Target, an EndoU domain-containing protein from Bacillaceae (possibly a single domain of it), whose residues carry no prefix: KTGLNLGEGKAGNDGVELGTKGTGNDSIFSKGAMKHIFHGEVNKKRNTVGYHHESMMGGKIIEVTDPPNQYGVYRAIVEIEGKGKRVPSTFFPKNWNRVQVVDAIKQVYQNKRLIKDNLYEGTLPNGMRIQMRLDSEGKVKTAYPMY

Starting antibody Fv, with heavy (H:) and light (L:) chains each numbered sequentially: VH: EVKLEESGGGLVQPGGSMKLSCAASGFDSDDNSVDWVRQSPEKGLEWVAEIVEQYGESAIHYAESVKGRFTVSRDDSKSSVYLQMNSLRAEDTGIYYCSGDYLEYWGQGTLVTVSA VL: QVVLTQSPGIMSASPGEKVTITCSASSSVNEIYWFQQKPGTSPKLWIYSTSKLASGVPARFRGSGSGTSYSLTISRMEAEDAATYYCQQENPTSYTFGGGTKLEIK

In silico complex, binder last:
């Protein structure tokens, strides 16, 4: 993999960041995307949305509806800030760290294809498909794996 | 902004079928829902079913009273949501509303009468 | 599934009177929504998240409560407040409405 493992560097990470250095603050992620993906949130419509990787600070799994598949992807009914989410969340593998999730999204971003509206999809070398929603500037608002 | 208009109601015999349509526009493509809610003098407002989409993922939910008999579907090319009602019973009689964005917006309703 | 019981079913109030409508849940709920419906019209979201007024709702309306006990209060009844009021709560995969309270003007 070009550069260091997954592009960040720090306590506990291998720290690698190829492709993110083109233009100053040029992350492919929109503001708030990390919270959406790793913690979930309550949006302006008062709904709970997001939460696609279990973190120490994120939402709560209420019930796993689909066990980990061959890629380690699973689905669950979740609760965010004490309120149930009306659409089950699809999760990146639990044994991935946040750096691996971010790098997977960055990798598929480079070869994404339009599905519909602002929804795009790419595929990792191991066959895992990842969908993402982009904002009007082309930045990732959220991403989740396909089961 | 969000606009909803129901159609397709009418008179139907017990055991029969009917399909309601909800012309639904003005929704946020990232987060939206359409719900069917019915109303009768005896029961007041009764939630029936929901189709919800959040950031590419979706879910459909049904009230226990209609599960197995009613089906919700969506056709984005026609900006419409449908409620297919099968095995209709007298207690399904009522005004059927489609409601948008988690019950915030409501259409005018369409009357369904199930009677011999 | 949670059952919502509204009380009273029907009531009358004179202009200027304080009105209180209650909504009791069979088990604890996180929050309650209220809808107003006038004859021949669709329901309108009136109070959301227990106590927040929807757009255009007069300040004389107030929502309150927690757990299993919730209420809608009108500080001073006006003629246009005559309507049926429904409480509603959200389950993870469904919604539940109360039976309604018909509020009439004397």
């Amino acid at each position: 993999k070009t550069g260091l493992n997954l592009g960040e560097g720090k306590a506990g990470n291998d720290g690698v960041e190829l492709g993110t250095k083109g233009t100053g603050n040029d992350s492919i992620f929109s503001k708030g995307a990390m919270k959406h993906i790793f913690h979930g949130e309550v949006n302006k419509k008062r709904n709970t949305v997001g939460y696609h990787h279990e973190s120490m600070m994120g939402g709560k799994i209420i019930e796993v509806t689909d066990p980990p598949n061959q890629y380690g992807v699973y689905r669950a009914i979740v609760e965010i800030e004490g309120k149930g989410k009306r659409v089950p969340s699809t999760f990146f593998p639990k044994n991935w760290n946040r750096v691996q999730v971010v790098d997977a999204i960055k990798q598929v971003y480079q070869n994404k294809r339009l599905i519909k509206d602002n929804l795009y999809e790419g595929t990792l070398p191991n066959g895992m498909r990842i969908q993402m929603r982009l904002d009007s500037e082309g930045k990732v608002k959220t991403a989740y794996p396909m089961y | 902004e969000v606009k909803l208009e129901e159609s397709g109601g009418g008179l139907v015999q017990p055991g029969g079928s009917m399909k309601l349509s909800c012309a639904a526009s003005g929704f946020d493509s990232d987060d939206n829902s359409v719900d069917w809610v019915r109303q009768s003098p005896e029961k007041g407002l009764e939630w029936v079913a929901e189709i919800v989409e959040q950031y590419g993922e979706s879910a459909i939910h049904y009230a226990e009273s209609v599960k197995g008999r009613f089906t919700v579907s969506r056709d984005d090319s026609k900006s419409s949501v449908y409620l297919q009602m099968n095995s209709l019973r007298a207690e399904d009689t009522g005004i059927y509303y489609c409601s948008g964005d988690y019950l915030e917006y409501w259409g005018q309703g369409t009357l369904v009468t199930v009677s011999a | 599934q949670v059952v919502l019981t509204q009380s009273p079913g029907i009531m009358s109030a004179s202009p200027g009177e304080k009105v209180t409508i209650t909504c009791s849940a069979s088990s604890s709920v996180n929050e309650i929504y209220w809808f107003q419906q006038k004859p021949g019209t669709s329901p309108k979201l009136w109070i959301y998240s227990t106590s927040k007024l929807a757009s255009g709702v007069p300040a004389r309306f107030r929502g309150s409560g927690s757990g299993t006990s919730y209420s809608l209060t009108i500080s001073r009844m006006e003629a246009e407040d005559a309507a049926t009021y429904y409480c509603q709560q959200e389950n993870p995969t469904s919604y539940t409405f109360g039976g309604g309270t018909k509020l009439e003007i004397k």

All structures and effects on binding here are computational predictions, and none has been measured.

## Mutant 1

Q: Does binding get worse or better with H:Tyr102Asp?

A: Worse, the prediction says. In CDR-H3, the tyrosine rests against Asn47 and Arg86. Aspartate gives up that packing for a salt bridge to Arg86, while L:Glu90 loses its own bridge and packing with the same arginine. The new charge seems merely to displace an existing partner, at the cost of a useful ring. The starting design remains the incumbent, the best so far.

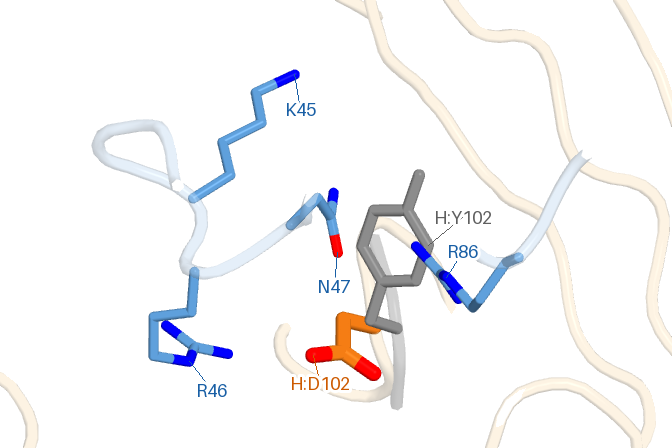
H:Tyr102Asp near Asn47 and Arg86, with the old side chain gray, the new one orange and target residues blue. Each close-up shows one of several predicted models, with close polar atoms joined by dashes; the text follows the consensus of the predictions, so the two can differ.

## Mutant 2

Q: Would the antibody bind better or worse after H:Glu53Tyr, H:Asp101Asn and H:Tyr102Phe?

A: Worse, as modelled. H:53, in CDR-H2, trades its salt bridge to Arg133 for a hydrogen bond. H:Asn101 still lies against Lys45 but cannot pair charges with it. Phenylalanine preserves the packing on Asn47 and Arg86, so the two lost salt bridges are the likelier cause. None of the three is kept.

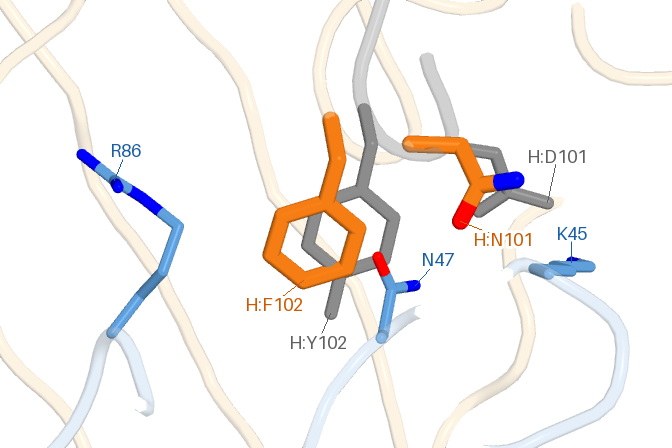
H:Tyr102Phe and H:Asp101Asn with Lys45, Asn47 and Arg86.

## Mutant 3

Q: Are H:Glu104Asp and L:Pro92Tyr bad news for binding?

A: No, they are predicted to be good news. The CDR-L3 proline only grazes Arg86, whereas tyrosine reaches Ile62, Ile77, Glu79 and Gly84 and hydrogen-bonds to Glu79. A ring with a polar tip suits this mix of greasy and charged surface. In CDR-H3, the shorter acid turns a glancing contact with Arg46 into a salt bridge. Either replacement could account for the gain, and both enter the new incumbent.

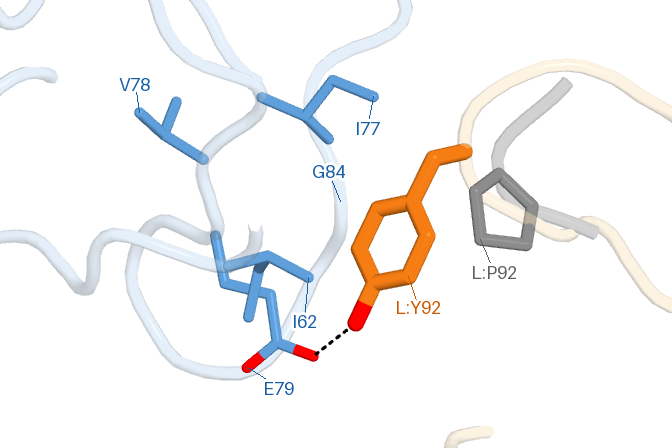
L:Pro92Tyr with Ile62, Ile77, Glu79 and Gly84.

## Mutant 4

Q: If H:Glu57Ile, L:Ser49Asp and L:Asn91Asp were the only differences from the incumbent, would binding stay the same?

A: No, it is expected to fall sharply. Isoleucine in CDR-H2 packs against Val87 and Tyr144 but drops the hydrogen bond to Thr90. Its neighbors loosen too: H:Gln54 lets go of Thr48 and Val49, and H:Tyr55 of Thr142. Neither new aspartate finds a salt bridge, with L:49 still skimming Arg46 and L:91 retaining its backbone bond to Arg86. A disturbed loop and unpaired charges may both contribute. The incumbent stands.

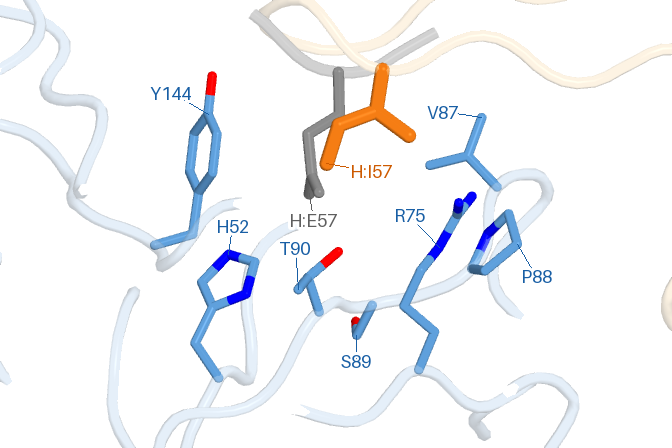
H:Glu57Ile with Val87, Thr90 and Tyr144.

## Mutant 5

Q: Will H:Gln54Glu, H:Glu57Leu and H:Tyr102Phe let the antibody engage the target more strongly?

A: Yes, more strongly, by prediction. H:Glu54 keeps the packing on Val49 and Val87, moves its hydrogen bond from the backbone of Thr48 to that of Gly50, and adds a salt bridge to Lys85. H:Leu57 stays against Tyr144 without the Thr90 bond, and H:Phe102 adds Lys45 to its contacts. The new charge pair is an attractive explanation, though it is not tested alone. All three are carried forward.

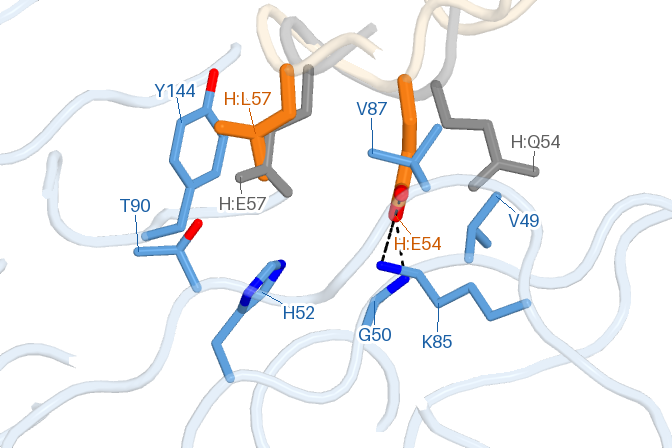
H:Gln54Glu and H:Glu57Leu with Val49, Gly50, Lys85, Val87 and Tyr144.

## Mutant 6

Q: True or false: compared with the incumbent, H:Tyr55Asp changes binding very little.

A: True, as computed. This CDR-H2 tyrosine lies against His36, Val49, Arg133 and Thr142, with a backbone bond to Tyr144. Aspartate instead hydrogen-bonds to His52, packs on His52 and Tyr144, and pairs with Lys85. The polar contacts apparently make up for the missing ring. With no clear gain, tyrosine stays.

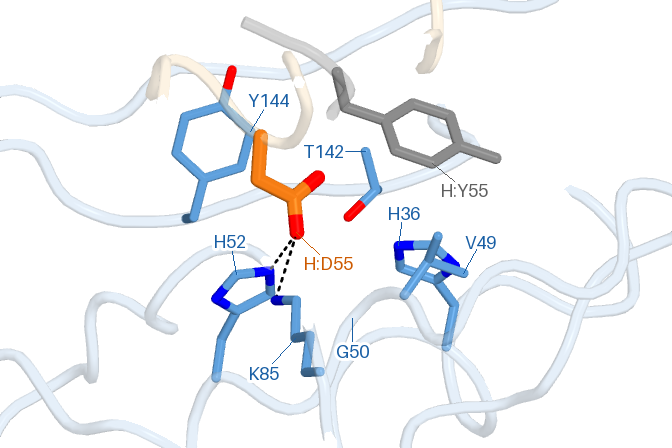
H:Tyr55Asp with His36, Val49, His52, Lys85 and Tyr144.

## Mutant 7

Q: Does binding get worse or better with H:Phe102Thr, H:Asp104Tyr and L:Tyr92Val?

A: Much worse, most likely. Threonine offers hydrogen bonds to Asn47 and Arg86 in place of the ring's packing, and neighboring H:Asp101 loses its Lys45 salt bridge. H:Tyr104 forfeits the bridge to Arg46. L:Val92 reaches only Ile77, leaving Ile62, Glu79 and Gly84 behind. Two rings and two charge pairs go at once, so the blame cannot be divided. The mutant is dropped.

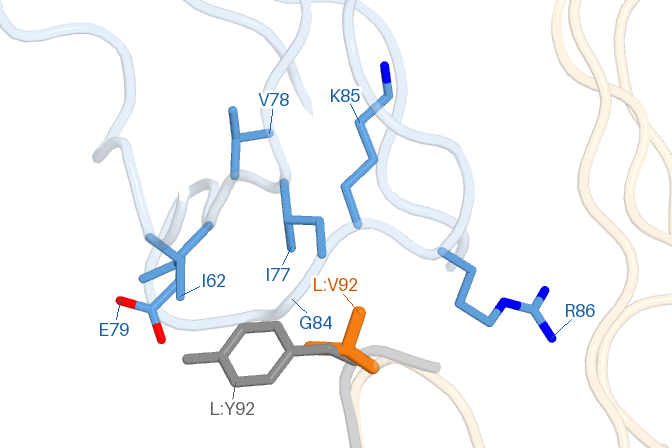
L:Tyr92Val with Ile62, Ile77, Glu79 and Gly84.

## Mutant 8

Q: Would the antibody bind better or worse after H:Asp30Ser?

A: Neither; predicted binding is similar. The CDR-H1 aspartate hydrogen-bonds to Asn118 and pairs with Lys141, while serine just brushes Arg133. Small gains in CDR-H2, including H:Leu57 against Met146, may compensate, or this salt bridge may be worth little. The incumbent keeps its aspartate.

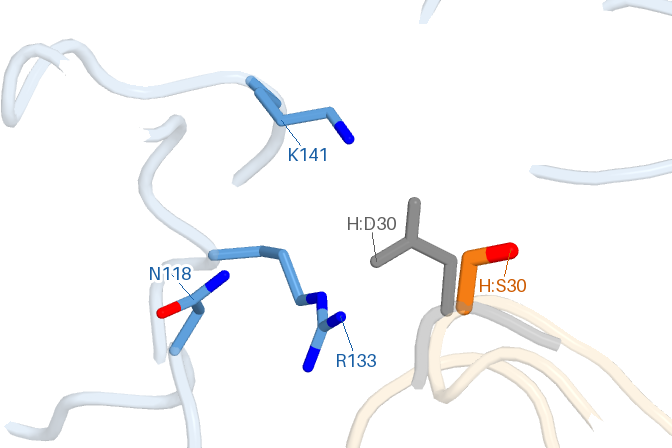
H:Asp30Ser with Asn118, Arg133 and Lys141.

## Mutant 9

Q: Are H:Val52Asp and H:Gly56Asp bad news for binding?

A: Yes, very bad news in the prediction, which yields no reliable placement of the antibody. In the incumbent, H:Val52 sits against Arg86 and Val87, and H:Gly56 passes close to Leu119, Gln131, Arg133 and Tyr144. Aspartates might bury a charge at the first site and crowd the second, but without a trustworthy structure this is conjecture. Neither is kept.

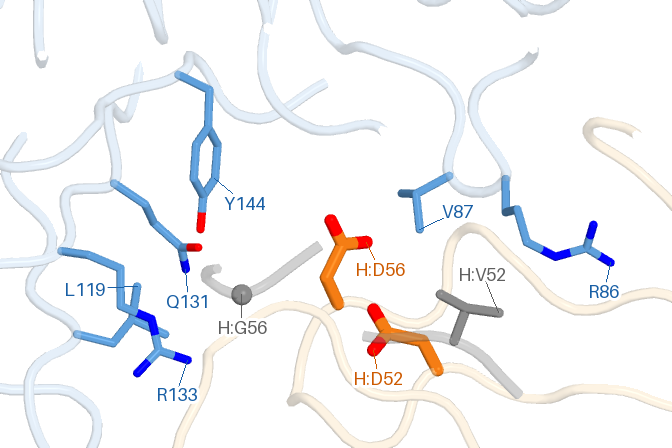
H:Val52Asp and H:Gly56Asp laid onto the incumbent's pose, with Arg86, Val87, Arg133 and Tyr144.

## Mutant 10

Q: If H:Glu54Gln and H:Phe102Tyr were the only differences from the incumbent, would binding stay the same?

A: No, modelled binding drops steeply. Both restore starting residues. Glutamine still packs on Val49 and Val87, but returns to the Thr48 backbone and loses the Lys85 salt bridge. Tyrosine holds Asn47 and Arg86 but not Lys45. H:Leu57 is still present, so it evidently cannot sustain the gain of mutant 5 alone. The incumbent is unchanged.

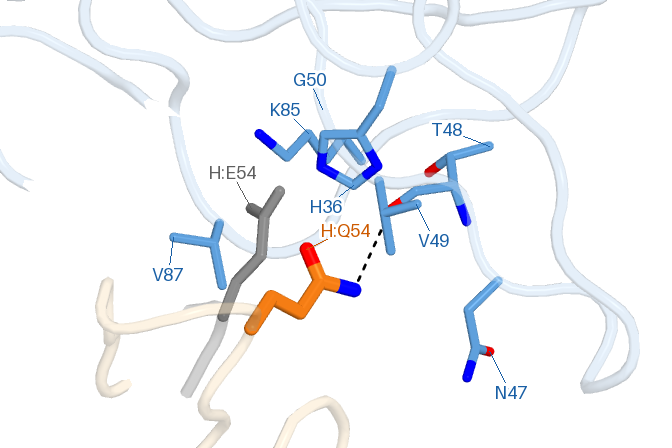
H:Glu54Gln with Thr48, Val49, Gly50, Lys85 and Val87.

## Mutant 11

Q: Will L:Tyr33Arg let the antibody engage the target more strongly?

A: No, about as strongly, according to the model. The CDR-L1 tyrosine leans on Arg46, and its replacement puts a like charge beside that residue. L:Tyr95 gains a hydrogen bond to Arg86, while H:Asp28 loses a salt bridge to Lys45. The contacts do not explain why the expected repulsion costs so little. Tyrosine is retained.

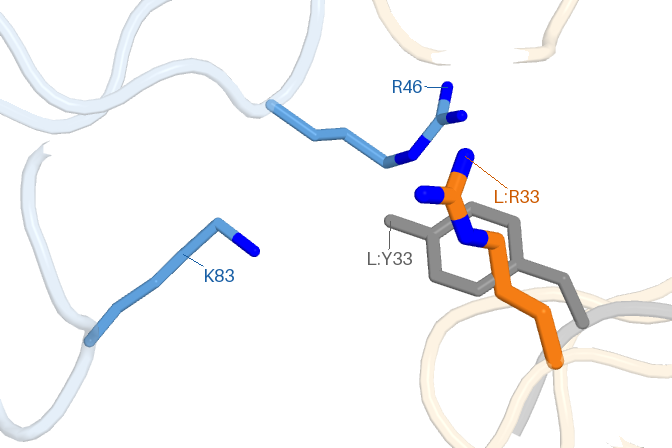
L:Tyr33Arg with Arg46 and Lys83.

## Mutant 12

Q: True or false: compared with the incumbent, H:Glu53Gln changes binding very little.

A: False; predicted binding improves. This glutamate paired with Arg133 in the starting design but has no stable partner in the incumbent, and glutamine only grazes Val87. Elsewhere, H:Asp30 regains a salt bridge to Arg133, H:Tyr55 packs on Tyr144, and the backbone bond to Tyr144 passes from H:Tyr55 to H:Gly56. The benefit looks indirect: removing an idle charge may help the acid-rich loops settle. This mutant becomes the incumbent.

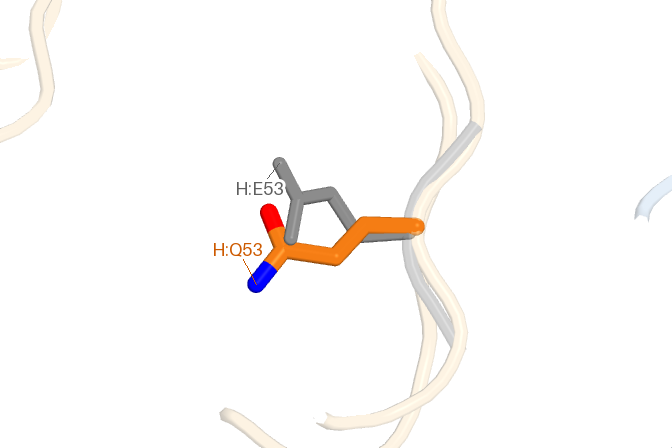
H:Glu53Gln, with no target residue near enough to be drawn.

## Mutant 13

Q: Does binding get worse or better with H:Glu54Gln and H:Tyr55Gly?

A: Far worse, the model suggests. Glutamine touches Lys85 without pairing charges, and its hydrogen bond shifts from Gly50 to Thr48. Glycine abandons the packing on His36, Arg133 and Thr142 and scarcely meets Tyr144. Unlike the aspartate of mutant 6, it supplies no substitute contacts, and it may also slacken the loop. Both replacements are discarded.

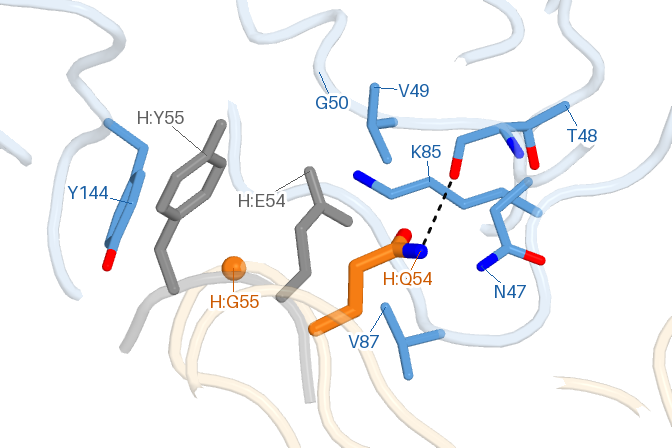
H:Glu54Gln and H:Tyr55Gly with Thr48, Gly50, Lys85 and Tyr144.

## Mutant 14

Q: Would the antibody bind better or worse after H:Asp31Tyr, H:Ser58Asp and L:Tyr33Glu?

A: Much worse, by prediction. H:Asp31 ties CDR-H1 to Asn43, Asn47 and Lys45 through hydrogen bonds and a salt bridge. Tyrosine packs on Asn47 and Val49 and bonds to the Thr48 backbone, but loses that network. H:58 remains marginal to Val87. L:Glu33 surrenders the Arg46 packing and a hydrogen bond to Lys83, and pairs with neither. The lost network is a plausible main cause, though not isolated. The incumbent holds.

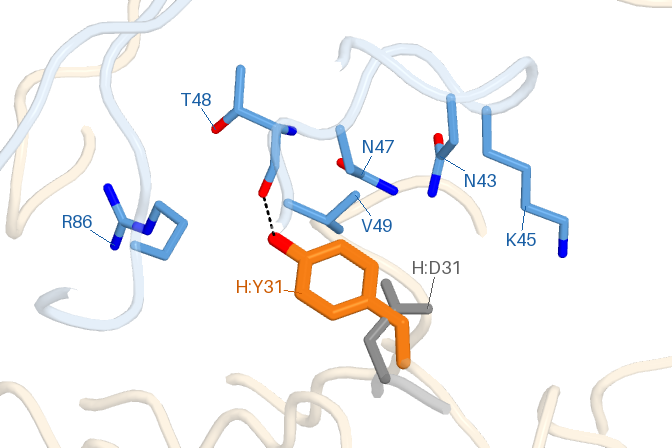
H:Asp31Tyr with Asn43, Lys45, Asn47, Thr48 and Val49.

## Mutant 15

Q: Are H:Glu54Leu and L:Tyr33Glu bad news for binding?

A: Yes, the computed loss is large. Leucine fits against Asn47, Val49, Lys85 and Val87, but can form neither the Gly50 hydrogen bond nor the Lys85 salt bridge. L:Glu33 finds no lasting contact in place of Arg46 and Lys83. Packing alone may be insufficient at H:54, although the light-chain replacement could share the blame. Neither is adopted.

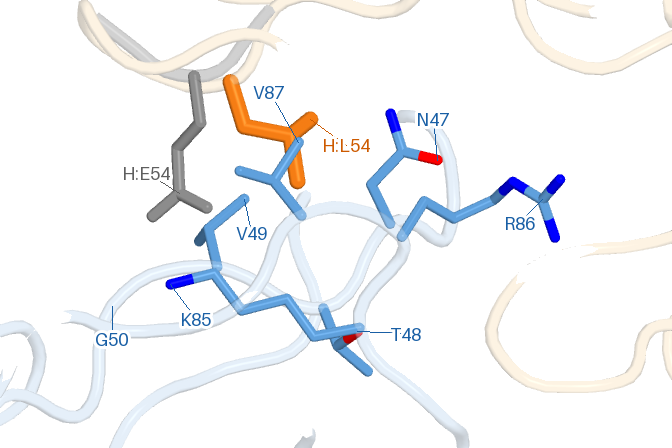
H:Glu54Leu with Asn47, Val49, Gly50, Lys85 and Val87.

## Mutant 16

Q: If H:Tyr55Thr, L:Glu31Asp and L:Asn91Trp were the only differences from the incumbent, would binding stay the same?

A: No, it is predicted to decline greatly. Threonine contacts only Tyr144, giving up His36, Arg133 and Thr142. In CDR-L1, L:Asp31 loses the salt bridge to Lys83, perhaps because it is a carbon too short. L:Trp91 loses the backbone bond to Arg86 and finds no steady use for its bulk. Any of these could matter, and the incumbent stays.

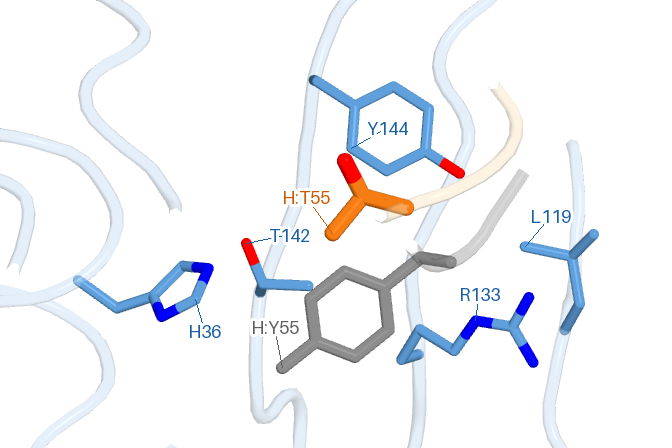
H:Tyr55Thr with His36, Arg133, Thr142 and Tyr144.

## Mutant 17

Q: Will H:Asp30Ala and H:Glu54Gly let the antibody engage the target more strongly?

A: No, far less strongly, as modelled. Alanine touches Arg133 but loses the salt bridges to it and Lys141. Glycine gives up Val49, Gly50 and Lys85, keeping only a trace of contact with Val87. Since serine was tolerated at H:30 in an earlier incumbent, H:54 is the stronger suspect. Neither replacement is kept.

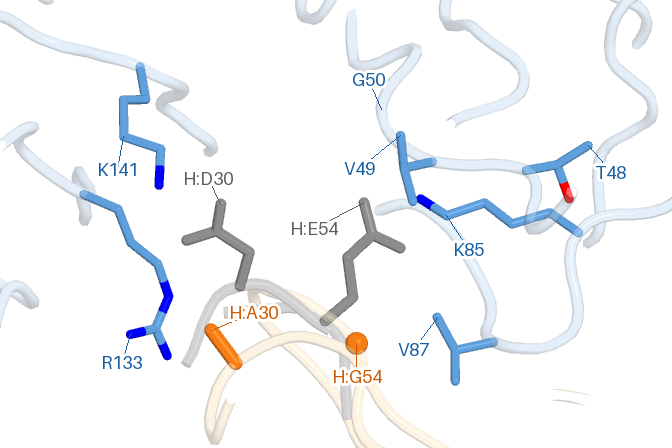
H:Glu54Gly and H:Asp30Ala with Val49, Gly50, Lys85, Arg133 and Lys141.

## The resulting design

Mutant 12 is the best overall, with a confidently modelled interface and far better predicted binding than the start. It carries H:Glu53Gln, H:Gln54Glu, H:Glu57Leu, H:Tyr102Phe, H:Glu104Asp and L:Pro92Tyr.

Its sequence: VH: EVKLEESGGGLVQPGGSMKLSCAASGFDSDDNSVDWVRQSPEKGLEWVAEIVQEYGLSAIHYAESVKGRFTVSRDDSKSSVYLQMNSLRAEDTGIYYCSGDFLDYWGQGTLVTVSA VL: QVVLTQSPGIMSASPGEKVTITCSASSSVNEIYWFQQKPGTSPKLWIYSTSKLASGVPARFRGSGSGTSYSLTISRMEAEDAATYYCQQENYTSYTFGGGTKLEIK

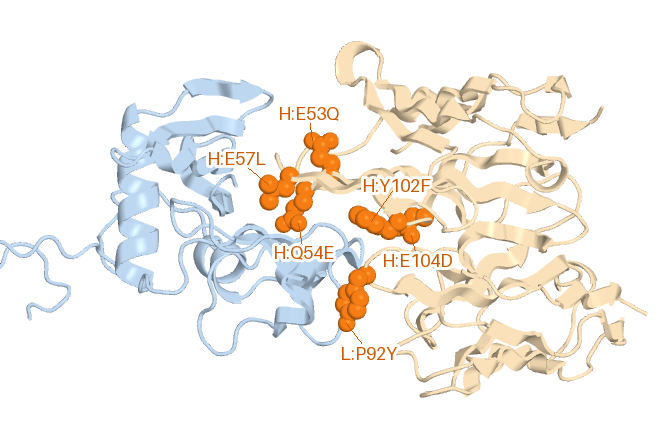
The final complex, with the target pale blue, the antibody pale orange and side chains that differ from the start as orange spheres.

## What this target wants

The predictions favor acids placed to reach particular basic residues: H:Glu54 at Lys85, H:Asp31 and H:Asp101 at Lys45, H:Asp104 at Arg46, and L:Glu31 at Lys83. Every mutant that replaces H:Glu54 fares much worse, though always alongside another replacement.

They also favor rings at H:102, against Asn47 and Arg86, and at L:92, where tyrosine covers Ile62 and Ile77 and bonds to Glu79. In CDR-H2, the preferred pattern has valine at H:52 against Arg86 and Val87, neutral glutamine at H:53, glycine at H:56 and leucine at H:57 beside Tyr144. H:55 accepts either tyrosine or an aspartate that finds its own partners. H:30 tolerates serine, and L:33 arginine.

The predictions argue against adding acids without a partner within reach, trading the H:102 ring for a small polar group, or shrinking a well-connected side chain without replacing its contacts. Although the target site is rich in lysine and arginine, the position of a negative charge appears to matter more than the amount.